# Changing a nanobody against a bacterial DUF2853 protein

The target is a bacterial DUF2853 family protein, or possibly one domain of it.

Target sequence: MADWAADVKKYAPDADDTVIAGIVKHCGIALQSADSSLVSFSDPAELARVRESFLKKKLGLTEDDASLDAAISSVGAKLAGTSRRNRVTVYYLLADHFGKLSLFG

Starting nanobody, numbered sequentially along the chain: QVQLVESGGGLVQAGGSLRLSCGASGTIADFLSVGWYRQASGKQRELVASILFNGVKNYADSVKGRFTISRDNAKNTVYLQMNSLKPEDTAVYYCKALDIRGGRGYTYWGQGTQVTVSS

Structure prediction before any mutation:
Amino acid sequence: MADWAADVKKYAPDADDTVIAGIVKHCGIALQSADSSLVSFSDPAELARVRESFLKKKLGLTEDDASLDAAISSVGAKLAGTSRRNRVTVYYLLADHFGKLSLFG
Amino acid sequence: QVQLVESGGGLVQAGGSLRLSCGASGTIADFLSVGWYRQASGKQRELVASILFNGVKNYADSVKGRFTISRDNAKNTVYLQMNSLKPEDTAVYYCKALDIRGGRGYTYWGQGTQVTVSS
Repeated sequence: MADWAADVKKYAPDADDTVIAGIVKHCGIALQSADSSLVSFSDPAELARVRESFLKKKLGLTEDDASLDAAISSVGAKLAGTSRRNRVTVYYLLADHFGKLSLFG
Repeated sequence: QVQLVESGGGLVQAGGSLRLSCGASGTIADFLSVGWYRQASGKQRELVASILFNGVKNYADSVKGRFTISRDNAKNTVYLQMNSLKPEDTAVYYCKALDIRGGRGYTYWGQGTQVTVSS
């Protein structure tokens, strides 16, 4: 059983359950598949979807693509020492940096 | 055990400037992020600015154009340059670091430094 909140709190112990649930809801059907529930940082098309669909569309960010890509890669680099880069956790950490957690709670 | 120590707060007239410093006992280049938060009396703590380890920055709308976050890895310090200060910037300012290495995250907070902006 995948416990998305437990994984988020492993990295961000202060995370609010309501915010995590909102991110889980946003991810939707992607969480039903093992592959799509993870973010592949070696796949440029995947990273572009994170930038366009999550950072720009959902979070409403207007920074240029280079800045948004750098933020995505920063999270990926710090998670590289783990076996799992869960989409909910990646999205939480990005929303936290950009001060957009309130959109989900 | 990482300790964060804020400094540079004080009393300043509206329109003035202050620079806050956040010194860390751990290596700040190793953290995912370092951020400045503030809490005015009777209000919830809110994000002011954040910097990721690779230099990507974010600012609250209320401070954009007036505040600048920066990092000096050689001095192991994160700064918040606050210009054009307004009375509504009055708050205790806290430094926060998030370290997610090794598959587990640790959140560190400083003790806070008071910033008071008089009209």

All structures and binding effects here are computed, not measured.

1. Is G105A worth keeping? Prediction: no, binding declines sharply. In the binder's CDR3, G105 makes a backbone-to-backbone hydrogen bond with target K10. With alanine, the complex cannot be modelled reliably. Glycine may allow a backbone shape or close approach that even a methyl group hinders.

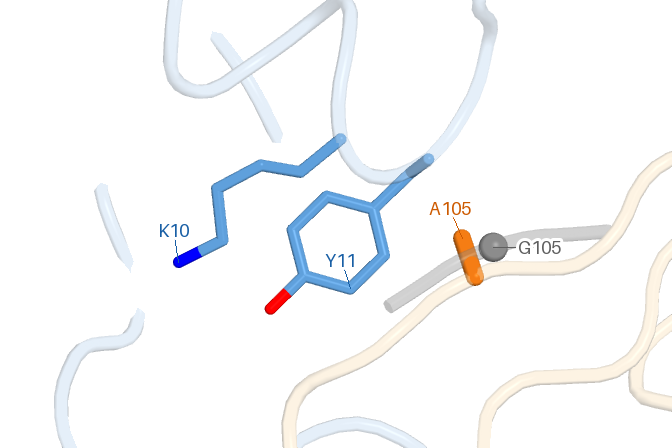
G105A near target K10 and Y11, with old side chains in gray, new ones in orange and target residues in blue. Here and below, any dashes link polar atoms that lie close in one sampled model; the description keeps to bonds found in a majority of the models.

2. Does L32P+G103E bind more tightly than the baseline? Prediction: no, much more weakly. L32 in CDR1 rests against target V75 and K78, while G103 in CDR3 only grazes target K10, Y11 and T82. No dependable pose emerges. Proline could distort CDR1, but the glutamate may also contribute.

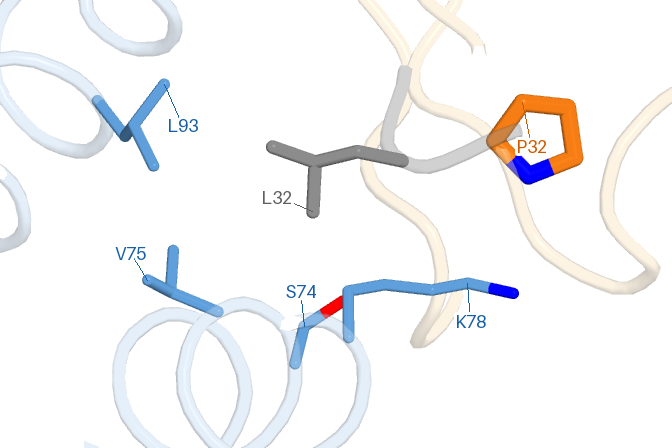
L32P, overlaid on the earlier design's pose, near target S74, V75, K78 and L93.

3. After F53P, does the binder attach better? Prediction: no, it attaches less well. F53 in CDR2 lies along the target helix at S74, A77 and K78. Proline keeps only K78, and the binder's N54 shifts its packing from target S74 to A70. Proline's rigid backbone may unsettle the loop.

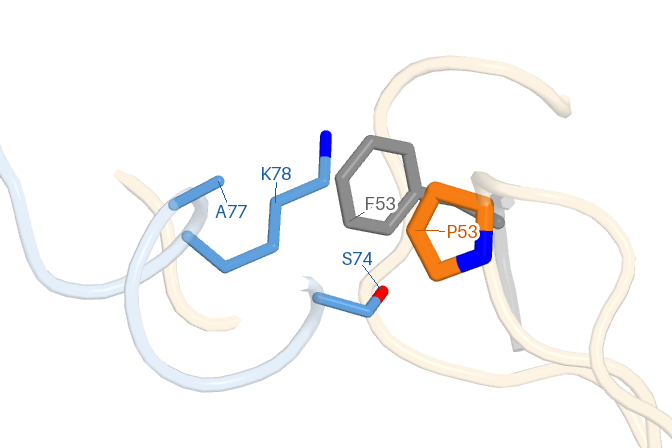
F53P beside target S74, A77 and K78.

4. What happens to binding with L52P+N54D? Prediction: it gets far weaker. In CDR2, L52 spans target A71, S74 and H97, while N54 touches S74 and hydrogen-bonds to the backbone of A70. The candidate has no trustworthy pose. Proline shortens the hydrophobic reach and aspartate lacks asparagine's side-chain hydrogen-bond donor, so either could be responsible.

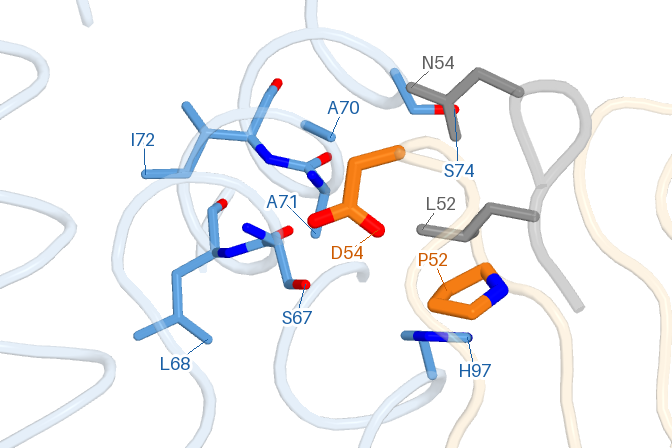
L52P+N54D, overlaid on the earlier design's pose, near target A70, A71, S74 and H97.

5. What is the verdict on V56L+K57L? Prediction: strongly unfavorable. V56 in CDR2 sits against target A70 and A71, and its neighbor K57 hardly reaches target H97. The candidate's placement is uncertain. Leucine at 56 might crowd the helix, though the two changes cannot be separated.

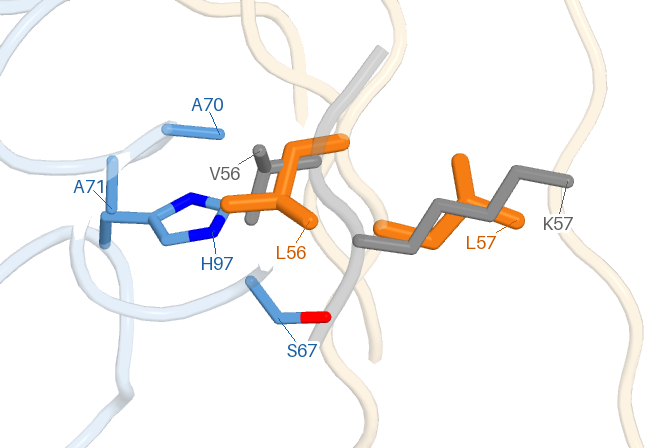
V56L+K57L beside target S67, A70, A71 and H97.

6. Is I100V worth it? Prediction: probably, yes; binding gains. I100 in CDR3 contacts target Y11, K78 and L79. Valine, one carbon smaller, keeps Y11 and K78 but lets go of L79. It may fit more comfortably, though the contacts alone do not explain the gain. I100V joins the baseline.

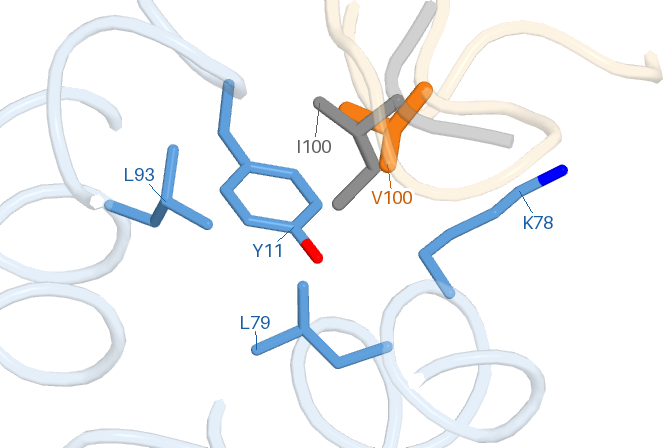
I100V among target Y11, K78, L79 and L93.

7. Would L52G+K57Q be worth adopting? Prediction: no, binding declines steeply. Glycine removes the CDR2 side chain that meets target A71, S74 and H97, and no reliable pose remains. Since the binder's K57 is peripheral, losing the leucine is the likelier cause, although this pair does not isolate it.

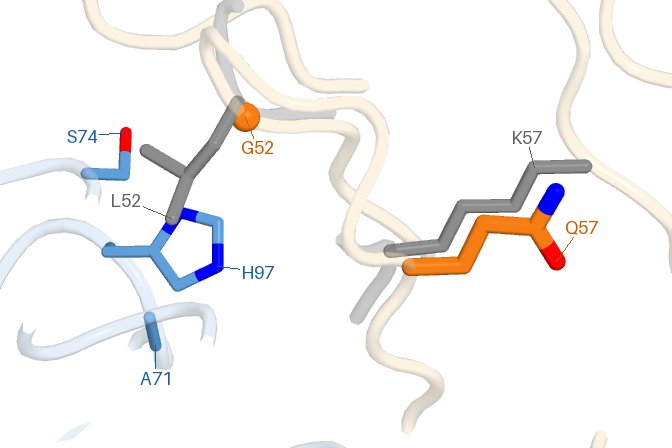
L52G+K57Q near target A71, S74 and H97.

8. Does N54Y hold the target more tightly than the baseline? Prediction: no, binding is weaker. Tyrosine lies against target S73, S74 and A77 and makes a backbone hydrogen bond to S74, while the binder's L32 gains packing on S74 and V75. However, asparagine's hydrogen bond to the target A70 backbone disappears. The added packing apparently cannot replace that polar fit.

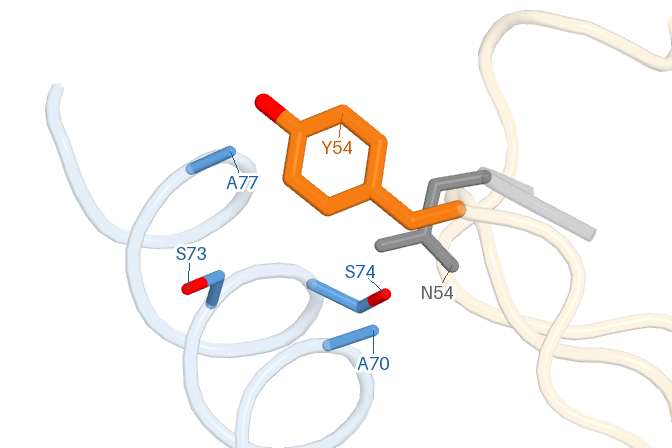
N54Y beside target A70, S73, S74 and A77.

9. Does the binder attach better after N54W? Prediction: no, far less well. Asparagine's contacts with target A70 and S74 give way to an uncertain pose. Tryptophan is bulkier than tyrosine and fares worse, suggesting that this CDR2 position suits a compact polar group.

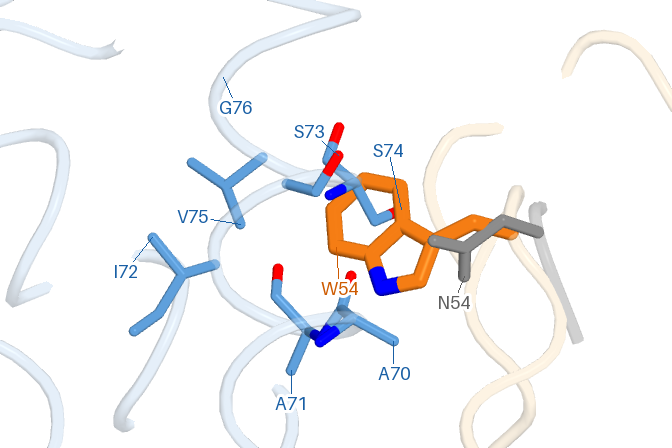
N54W, overlaid on the earlier design's pose, along target A70 through G76.

10. What does F53Y+T107V do to binding? Prediction: it weakens greatly. Tyrosine adds a hydroxyl to the CDR2 ring facing the target's S74–K78 stretch. Valine removes one from T107 in CDR3, which only brushes target P13 and D14. No convincing pose results, and this candidate alone cannot show which change is responsible.

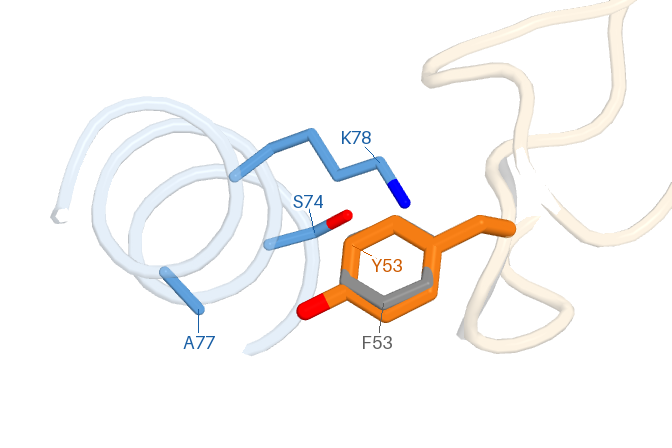
F53Y beside target S74, A77 and K78.

11. What is the verdict on T107V alone? Prediction: favorable; binding goes up. Valine settles against the target loop at P13 and D14, which threonine scarcely reached. A methyl in place of a hydroxyl plausibly suits proline's nonpolar ring. The binder's K96 also switches its salt bridge from target D96 to D14. T107V joins the baseline, leaving F53Y the main suspect in the previous candidate.

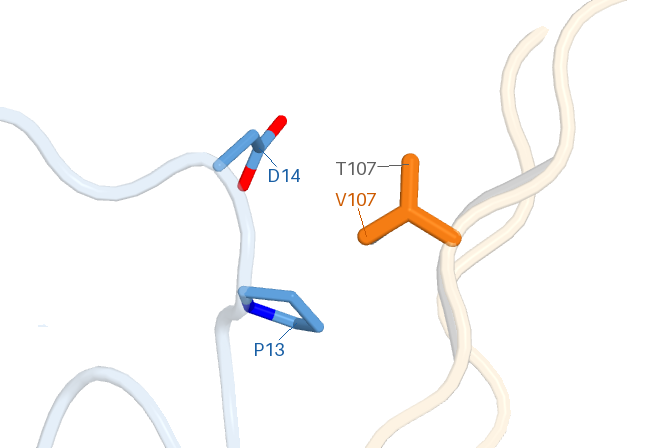
T107V against target P13 and D14.

12. Is F53R+V100E worth making? Prediction: probably not; binding falls a long way. In this baseline, F53 touches target K78, and V100 touches Y11 and K78. With both charged, the complex has no dependable arrangement. Arginine could repel K78, and glutamate could be costly to bury beside Y11, but neither is tested alone.

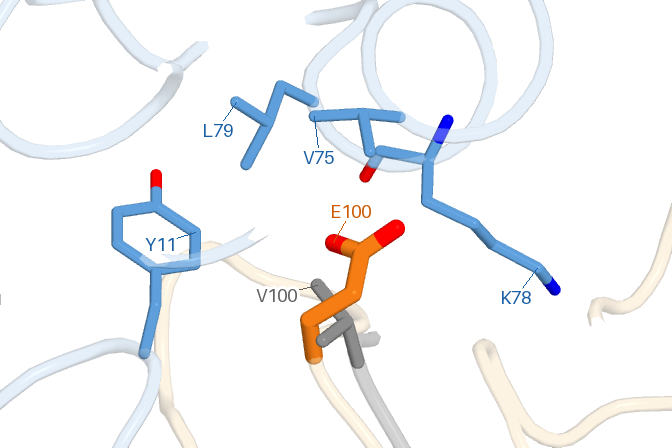
V100E, overlaid on the earlier design's pose, near target Y11, V75, K78 and L79.

13. Would G105R be worth keeping? Prediction: no, binding declines sharply. Arginine forms salt bridges with target D14 and D96 and contacts A12, Y92 and L93, while the backbone hydrogen bond moves from K10 to Y11. The binder's L32 and S33 gain contacts too. CDR2 suffers, however: S50 loses its hydrogen bond to target H97, N54 its packing on S74, and V56 its packing on A71. As with alanine, a side chain here seems to disturb how the binder sits.

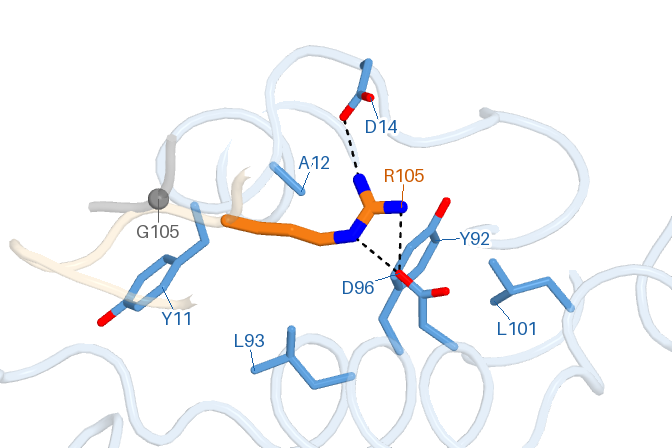
G105R among target Y11, A12, D14, Y92, L93 and D96.

14. Does F53A+N58S bind more tightly than the baseline? Prediction: yes, it does. Both changes shrink CDR2 side chains, and alanine still touches target K78. Serine keeps asparagine's packing on target H97 and F98 and its hydrogen bond to the H97 backbone, but drops the bond to F98. The binder's N54 gains hydrogen bonds to target S74 and framework Y37 gains one to target D96, while L32 loses contact with target L93. Smaller side chains may let the binder settle better, though neither change can take sole credit. Both join the baseline.

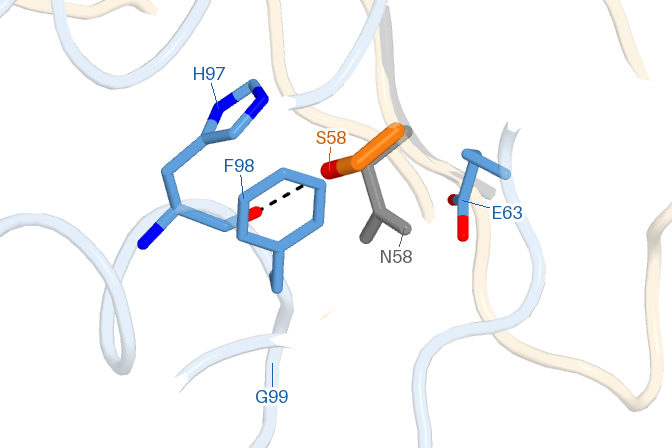
N58S near target E63, H97, F98 and G99.

15. After L52S, does the binder attach better? Prediction: no, much less well. This change alone replaces the leucine spanning target A71, S74 and H97, and no credible pose is left. Serine is probably too short and polar to fill the space between those helices.

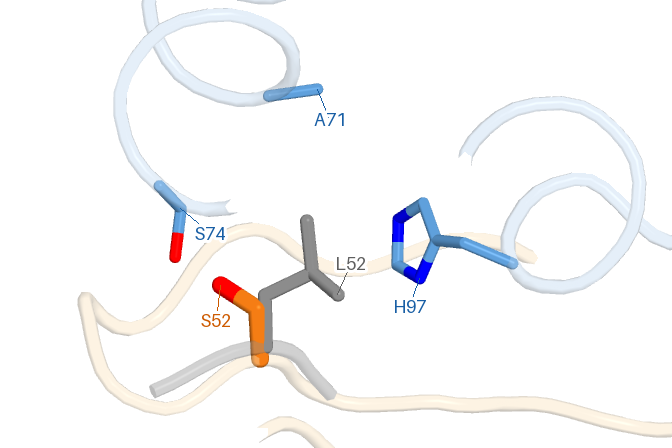
L52S, overlaid on the earlier design's pose, near target A71, S74 and H97.

16. What happens to binding with G103L? Prediction: it is roughly unchanged. Leucine rests on target T82, which the CDR3 glycine only skimmed, but the binder's A53 and V100 both lose contact with target K78. Gain and loss may cancel, and the baseline keeps glycine.

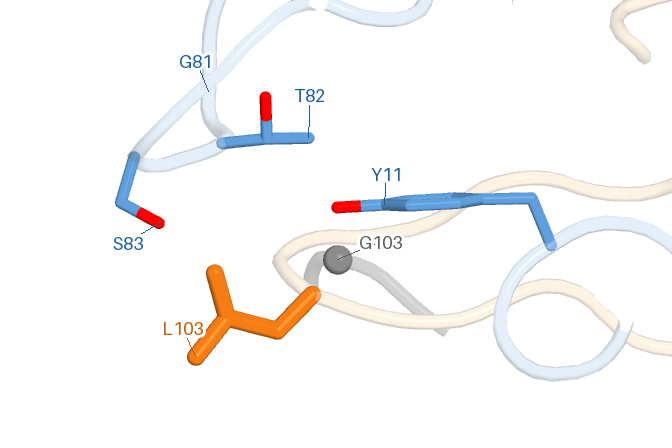
G103L near target Y11, G81, T82 and S83.

17. What is the verdict on L52I? Prediction: strongly unfavorable. Isoleucine keeps target S74 and H97 but misses A71. The binder's Y37 and N54 lose hydrogen bonds to target D96 and S74 respectively, and framework L47 leaves target G99. New packing by the binder's L32 and N54 does not compensate. Isoleucine matches leucine in size but branches nearer the backbone, so shape appears to matter as well as hydrophobicity.

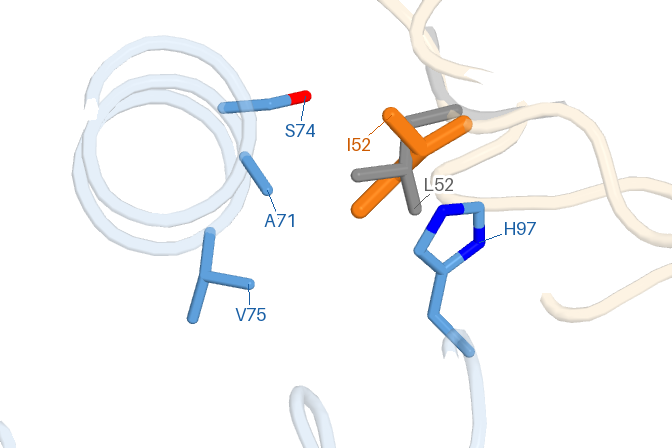
L52I beside target A71, S74, V75 and H97.

The best design overall carries F53A+N58S+I100V+T107V. It is predicted to bind far better than the starting nanobody, with a confidently modelled interface.

Final sequence: QVQLVESGGGLVQAGGSLRLSCGASGTIADFLSVGWYRQASGKQRELVASILANGVKSYADSVKGRFTISRDNAKNTVYLQMNSLKPEDTAVYYCKALDVRGGRGYVYWGQGTQVTVSS

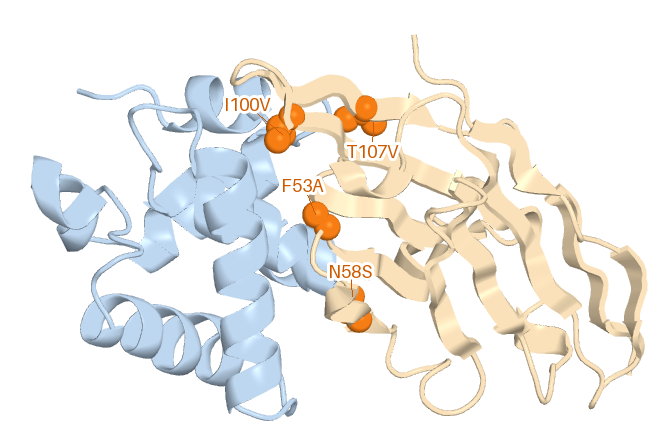
The final complex, with the target in pale blue, the binder in pale orange and side chains that differ from the start as orange spheres.

So what does this target want from a binder? The predictions favor a close fit of CDR2 against two target helices. Binder position 52 calls for leucine, spanning target A71, S74 and H97. Position 54 suits a compact hydrogen-bonding residue, with asparagine engaging target A70 and S74. Alanine at 53 and serine at 58 are favored as a pair, while the binder's V56 covers target A70 and A71 and its S50 hydrogen-bonds to target H97.

In CDR3, the predictions favor glycine at 105, for its backbone bond to target K10, and modest hydrophobic side chains: valine at 100 against target Y11 and K78, and valine at 107 against target P13 and D14. The final model also pairs the binder's K96 with target D14 and D96, and its Y37 with target D96. The binder's D30 and L32 hold target K78 from CDR1.

The predictions argue against replacing the binder's L52, even with isoleucine, and against proline or probably tyrosine at 53, large aromatics at 54, and alanine or arginine at 105. New contacts, even salt bridges, are not expected to help much here if they displace the ones that seat the binder.